Designing a minibinder against spermatogenesis-associated protein 4

The surface this binder covers is a mostly helical patch of spermatogenesis-associated protein 4 from Cnidaria, where aromatic side chains and a proline lie among polar and acidic residues. The binder is a 63-residue miniprotein with three helices.

Target sequence, possibly a single domain of the protein: MAHVLPREVLKWLQSLELSYPIHNSKRDFSNGYLIAEIFSWYYPQEIQIHMFQNGKSIESKISNWSLLQKLFNRLAFNIPKEEIDATIHCKSGAAVLLLQRIYMTLTQRSVPAFVESDIDF

Starting binder: PIPILPLLERLTPPTRERVLALMREMRAVRRSPGEDSEREKRRLFREIETIIREDLARQARNQ

In silico complex, binder last:
């Protein structure tokens, strides 16, 4: 079930003191801002959080994700381009899959239900 | 680069709280894009690194 955040991922997100509440993961993570905040706790020297915009416009999303892609390249954090595109467009399950990848990478923990082919693109 | 947040689990409680406070300070640095805000963030990050290194070294000496 890629539509619901696993319990462990949700608890992890709640522990990070993010600036905005998570009400609907596919909408709330679409612009990349909360992703940037997650990484700012793990790599505070690598990210200038003031350069990110918590806006809903496509221009805001593209700007944020361009900065994130540069960060991901520096960290060798490989995210398939189609997952990024699906997240930007609020596709069902995309943000959940992305957050599971981020959780596993940053915490060194597994998500038992994770399946890469579970994306509806 | 080595992520900072997982290292916090290895620190003594007082040191962990001090590092968290500095990380919050780094996030709060609000300046125009430019060298002043980057300089302050680098200063804070070097302080974090020093504090972590010293705490881990103290722990290792008593192993």
């Amino acid at each position: 079930m890629a539509h619901v955040l696993p319990r462990e991922v949700l608890k992890w997100l709640q522990s990070l003191e993010l600036s905005y509440p998570i009400h609907n993961s596919k909408r709330d993570f679409s612009n990349g801002y909360l992703i940037a905040e997650i990484f700012s706790w793990y790599y505070p020297q690598e990210i200038q959080i003031h350069m990110f915009q918590n806006g809903k416009s496509i221009e805001s999303k593209i700007s944020n994700w361009s900065l994130l892609q540069k960060l991901f390249n520096r960290l060798a954090f490989n995210i398939p381009k189609e997952e990024i595109d699906a997240t930007i467009h609020c596709k069902s399950g995309a943000a959940v899959l992305l957050l599971q990848r981020i959780y596993m990478t940053l915490t060194q923990r597994s998500v038992p239900a994770f399946v890469e082919s579970d994306i509806d693109f | 680069p080595i992520p900072i947040l997982p290292l916090l689990e290895r620190l003594t409680p007082p040191t962990r709280e001090r590092v968290l406070a500095l990380m919050r300070e780094m996030r709060a640095v609000r300046r125009s894009p430019g060298e002043d805000s980057e300089r302050e963030k680098r200063r804070l990050f070097r302080e974090i690194e020093t504090i972590i290194r010293e705490d881990l070294a103290r722990q290792a000496r008593n192993q």

At the outset, the binder's N-terminal segment lies against target W41, Y42, Y43 and P44. Its second helix crosses W41 and reaches E17, S19 and E37, while its third meets P44, Q45 and Q48. All structures and outcomes here are model predictions, and experiments might show otherwise. Each trial edits the incumbent, the best design so far, and is judged against it.

Trial 1 makes the edits L to A at position 5 and K to T at position 41. In the binder's first helix, L5 rests on target W41 and Y42; in its third, K41 only grazes target Q48 and H50. The binder bearing both edits is predicted to underperform the incumbent. It has no reliable pose, so its contacts are unknown. Alanine probably covers the aromatic rings less well, though either edit could be responsible.

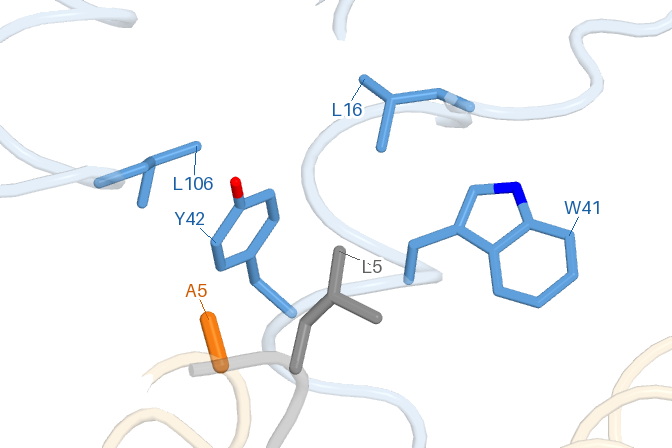
L to A at position 5 near target W41 and Y42, overlaid on the earlier pose, with the old side chain gray, the new one orange and target residues blue. Only one of the repeated predictions is pictured each time, with dashes for its possible hydrogen bonds; a bond that most other predictions lack is treated as absent in the text.

Trial 2 changes P to Q at position 3, in the N-terminal loop, where proline sits against target Y42 and Y43. Given this edit, the variant is expected to fall short of the incumbent. Its placement is uncertain. Proline stiffens a loop and offers a nonpolar ring that suits tyrosine, and a flexible, polar glutamine plausibly gives up both advantages.

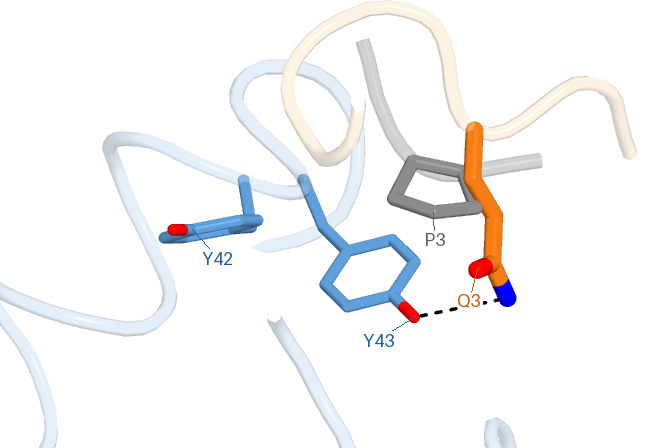
P to Q at position 3, beside target Y42 and Y43.

Trial 3 combines I to P at position 2 with R to Y at position 27. Binder I2 just brushes target Y43. R27, in the second helix, forms a salt bridge with target E37, hydrogen-bonds to S19 and leans on W41. The predicted result is a setback, with no dependable pose. Tyrosine cannot replace the charge pairing, but the added proline could also have disturbed the loop.

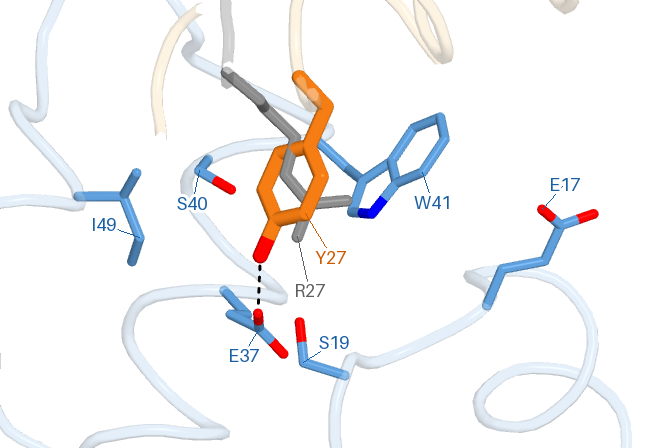
R to Y at position 27, with target S19, E37 and W41 nearby.

Trial 4 changes E to I at position 38, in the third helix, where glutamate hydrogen-bonds to target Q48. With isoleucine, the binder is predicted to grip the target less well. No clear binding arrangement emerges. Isoleucine's side chain cannot accept a hydrogen bond, so losing that polar link is one possible explanation.

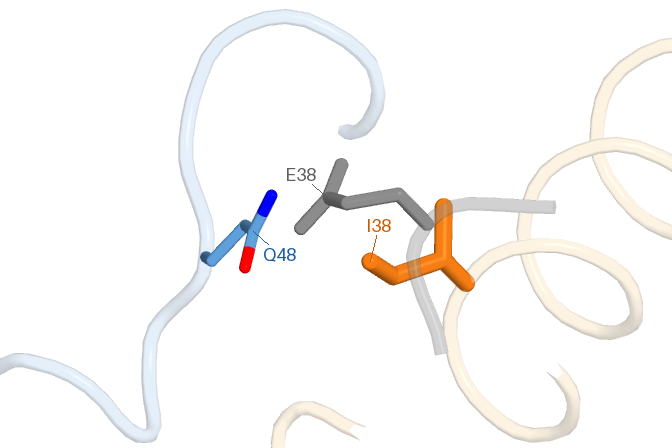
E to I at position 38, near target Q48.

Trial 5 pairs P to M at position 1 with L to F at position 20. The terminal proline touches target Y43 and L75, while L20, in the second helix, has no lasting target contact. Following these edits, the binder is expected to bind less tightly, and its pose is unresolved. Methionine may fit less neatly, or phenylalanine may crowd its neighbours; the effects cannot be separated.

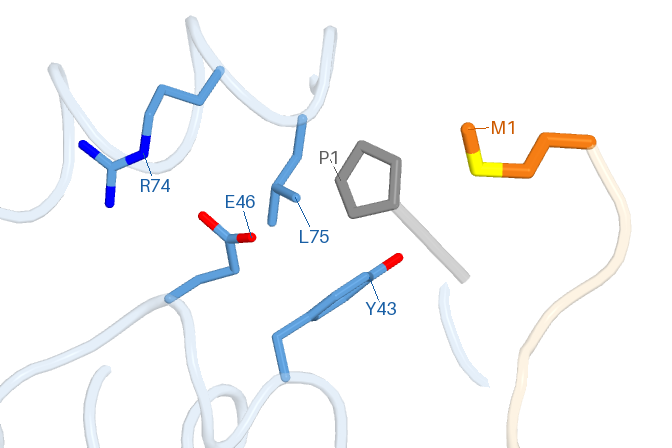
P to M at position 1 near target Y43 and L75, overlaid on the earlier pose.

Trial 6 makes the edits P to E at position 3 and E to Q at position 38, replacing the proline against target Y42 and Y43 and the glutamate bonded to Q48. This variant underperforms the incumbent in the prediction and lacks a trustworthy pose. A charged side chain seems a poor substitute for proline on the tyrosines, consistent with trial 2, although the edit at 38 may contribute.

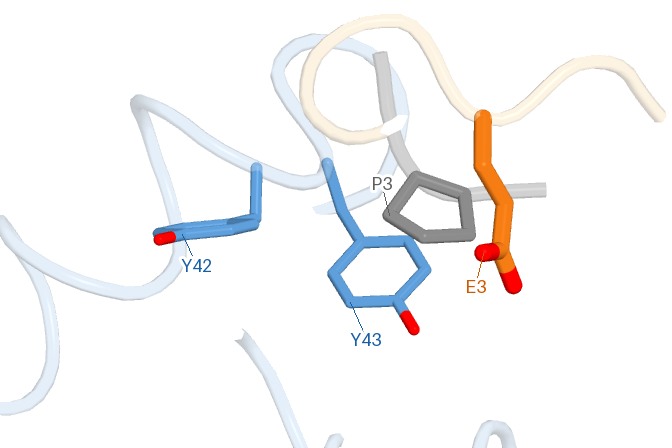
P to E at position 3 beside target Y42 and Y43, overlaid on the earlier pose.

Trial 7 tests L to A at position 5 alone, shortening the side chain that lies on target W41 and Y42. Given this edit, the variant is expected to bind less well than the incumbent. Again there is no reliable pose. This edit therefore suffices for a loss without the threonine of trial 1, probably because a methyl group cannot fill leucine's place against the rings.

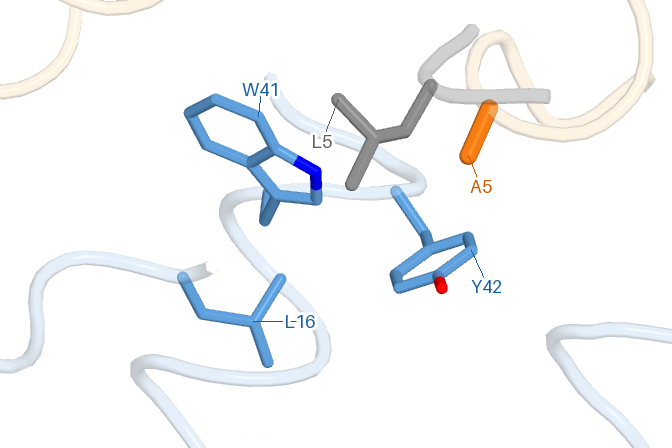
L to A at position 5, with target L16, W41 and Y42.

Trial 8 combines I to R at position 4 with L to W at position 5. Binder I4 rests on target P44 and shares a backbone-to-backbone hydrogen bond with Y42, while L5 covers W41 and Y42. The computed outcome is a setback, and the binder cannot be placed with confidence. Arginine brings charge to a nonpolar contact and tryptophan may be too bulky, but neither is tested alone.

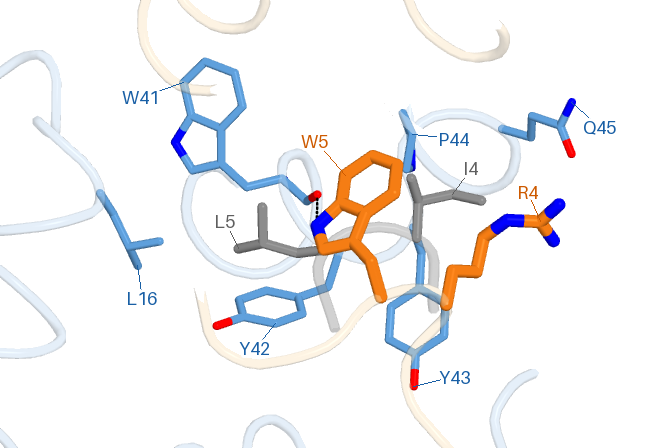
I to R at position 4 and L to W at position 5, near target W41, Y42 and P44.

Trial 9 changes E to N at position 38, the hydrogen-bond partner of target Q48. With asparagine, the modelled grip is weaker and the pose uncertain. Polarity alone evidently does not replace glutamate. Every substitution tried here removes its charge, which may matter either for the contact or for the binder's own helix.

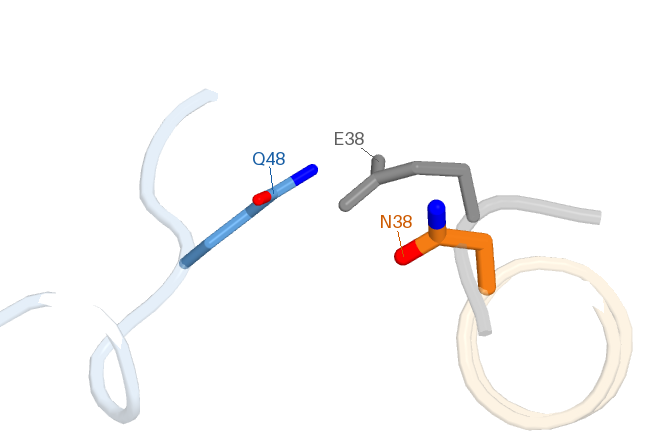
E to N at position 38, near target Q48.

Trial 10 changes R to S at position 30, in the second helix, where arginine makes no persistent target contact. Following this edit, the binder is predicted to bind far more tightly, and it becomes the incumbent. S30 makes a backbone hydrogen bond to target H50, binder P33 settles against H50, and binder K41 hydrogen-bonds to the backbone of target P44 and I47. Binder R27 loses its bond to S19. Removing a long side chain probably lets this end of the helix approach the target more closely.

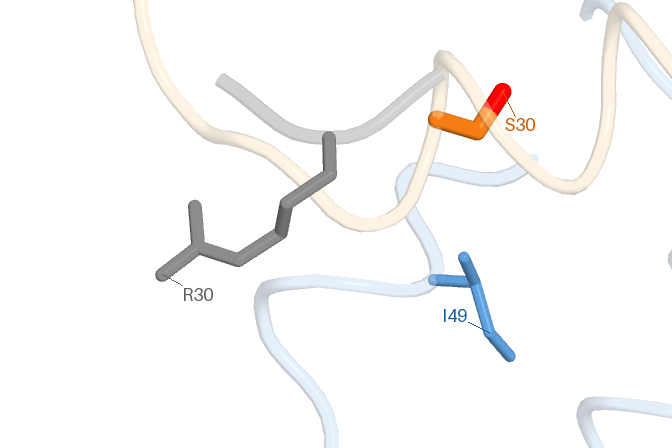
R to S at position 30 near target I49, with the old binder overlaid on the new pose.

Trial 11 pairs P to Y at position 3 with P to V at position 6. Both prolines lie against target Y42, and P3 also touches Y43. The binder bearing these edits is predicted to underperform the incumbent by a wide margin, with no credible pose. The prolines may hold the N-terminal segment in a shape that fits the tyrosines, though their separate contributions remain unknown.

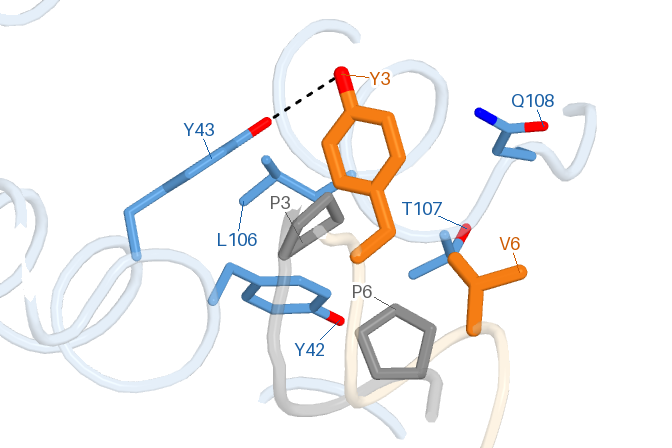
P to Y at position 3 and P to V at position 6, near target Y42 and Y43.

Trial 12 changes P to A at position 14, a site in the second helix with no sustained target contact. Given this edit, the variant is expected to roughly equal the incumbent, which stays. Alanine also remains clear of the target. This proline, unlike those on the tyrosines, has no interface packing to lose.

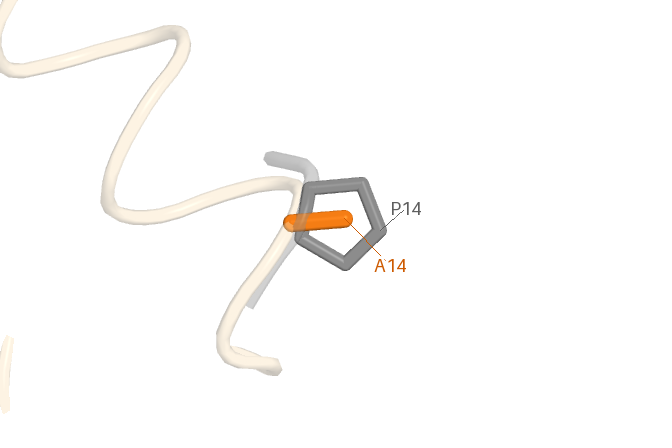
P to A at position 14, with no target residue close enough to draw.

Trial 13 changes M to N at position 26, where methionine in the second helix presses on target P44. The predicted result is an improvement, and the edit is carried forward. N26 only skims P44, but binder S30 now touches target I49 and hydrogen-bonds to its backbone, and binder R24 rests on W41. A shorter side chain may allow the helix to seat better, so surrendering one contact can benefit others.

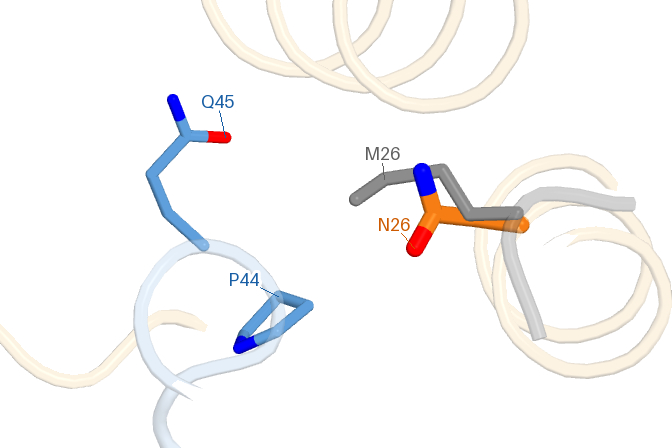
M to N at position 26, beside target P44 and Q45.

Trial 14 combines S to I at position 32 with A to R at position 60. Binder S32, in the loop after the second helix, grazes target H50; A60, late in the third helix, has no regular target contact. With these edits, the binder is predicted to grip better, and both join the incumbent. I32 still only grazes H50, and R60 gains no lasting partner. Elsewhere, binder L20 meets target W41, while R27 loses its salt bridge to E37. These contacts do not clearly explain the gain, and neither edit can be credited alone.

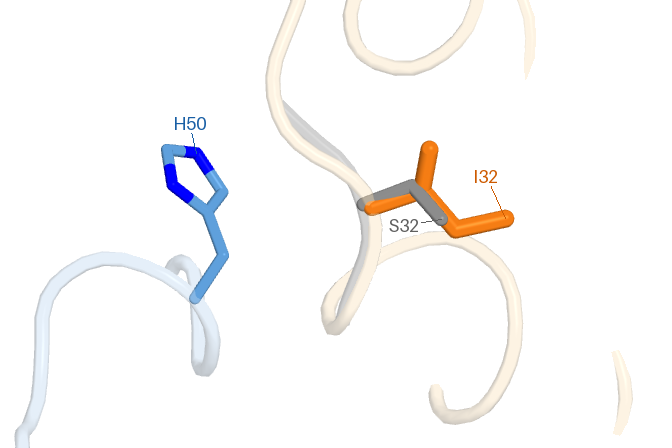
S to I at position 32, near target H50.

Trial 15 makes the edits M to W at position 23 and S to L at position 30. Binder M23 lies on target W41. By now S30 hydrogen-bonds to the backbone of target I47 and I49, shares backbone-to-backbone bonds with I49 and H50, and nestles against I49. Following these edits, the binder is expected to bind far less tightly. No convincing pose remains. Both add bulk at close contacts, and leucine lacks serine's hydroxyl, so either could spoil the fit.

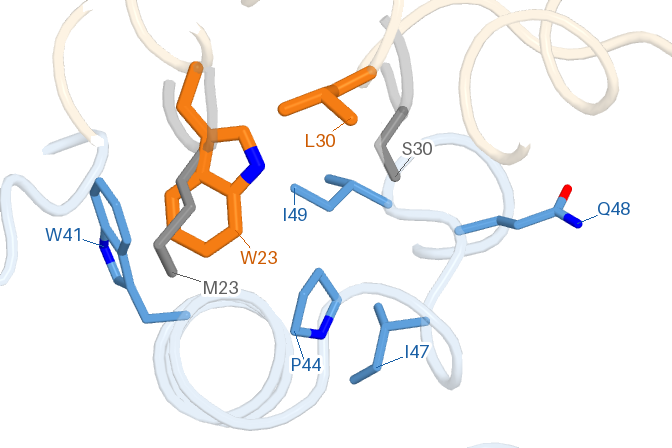
M to W at position 23 and S to L at position 30 near target W41, I47 and I49, overlaid on the earlier pose.

Trial 16 changes S to Q at position 30, replacing the hydroxyl that reaches the backbone of target I47 and I49. The binder bearing glutamine is predicted to underperform the incumbent. Q30 retains the backbone-to-backbone bonds and the packing on I49, but its side chain bonds to the backbone of target P44 instead. Binder K41 loses its own bond there, and L20 leaves W41. Binder R27 and E38 regain their links to target E37 and Q48, apparently without compensating. Glutamine seems too long for serine's niche.

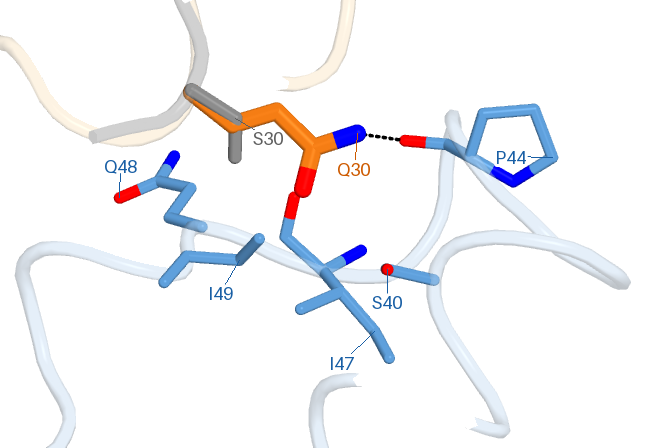
Q in place of S at position 30, among target P44, I47 and I49.

Trial 17 changes S to N at position 30, again replacing the serine bonded to target I47, I49 and H50. Given this edit, the variant is expected to bind about as well as the incumbent, which is retained. N30 keeps the bonds to the backbone of I47, I49 and H50 and touches Q48 and I49, although the backbone-to-backbone bond with I49 and binder K41's bond to P44 disappear. Asparagine is probably short enough to do most of serine's job.

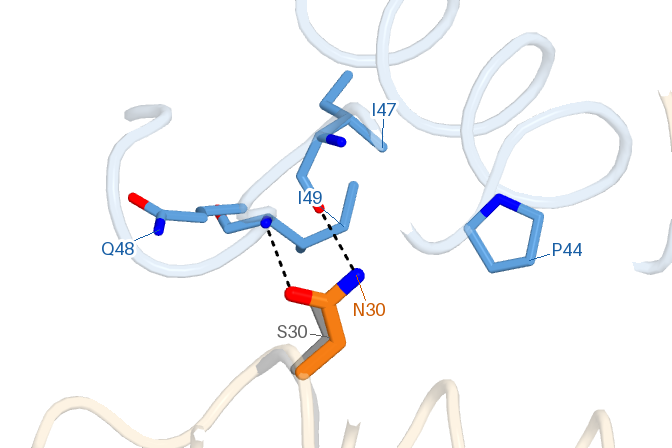
S to N at position 30, among target I47, Q48 and I49.

The best design overall comes from trial 14, carrying R to S at position 30, M to N at position 26, S to I at position 32 and A to R at position 60. It is predicted to bind far better than the start, with a confidently modelled interface.

Final binder: PIPILPLLERLTPPTRERVLALMRENRAVSRIPGEDSEREKRRLFREIETIIREDLARQRRNQ

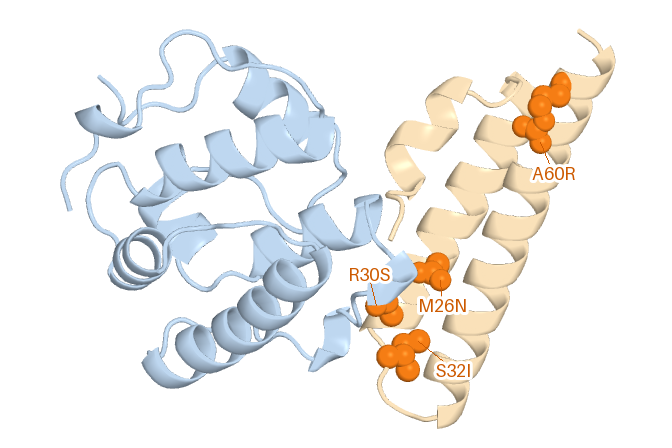
The final complex, with the target pale blue, the binder pale orange and side chains that differ from the start shown as orange spheres.

Against target W41, Y42, Y43 and P44, the predictions favor a fitted nonpolar surface. Binder P1, P3, I4, L5 and P6 provide much of it, supported by L20, M23 and F45. The clearest evidence is for keeping proline at 3 and leucine at 5. Variants adding charge or large rings here fare worse, though always with a second edit present.

Along the backbone of target I47 to H50, the predictions favor a short polar residue at binder position 30, either serine or asparagine, and disfavor the longer glutamine and arginine. Asparagine is also preferred to methionine at 26. In the final model, binder K41 bonds to the backbone of target P44 and I47, while R24 and R31 pair with target E17 and E37, although neither arginine is tested. Glutamate at 38 is worth keeping on the early evidence, even though its bond to Q48 does not persist. Overall, the predictions favor preserving the packing on the aromatic patch and avoiding bulk where the second helix approaches the target's backbone.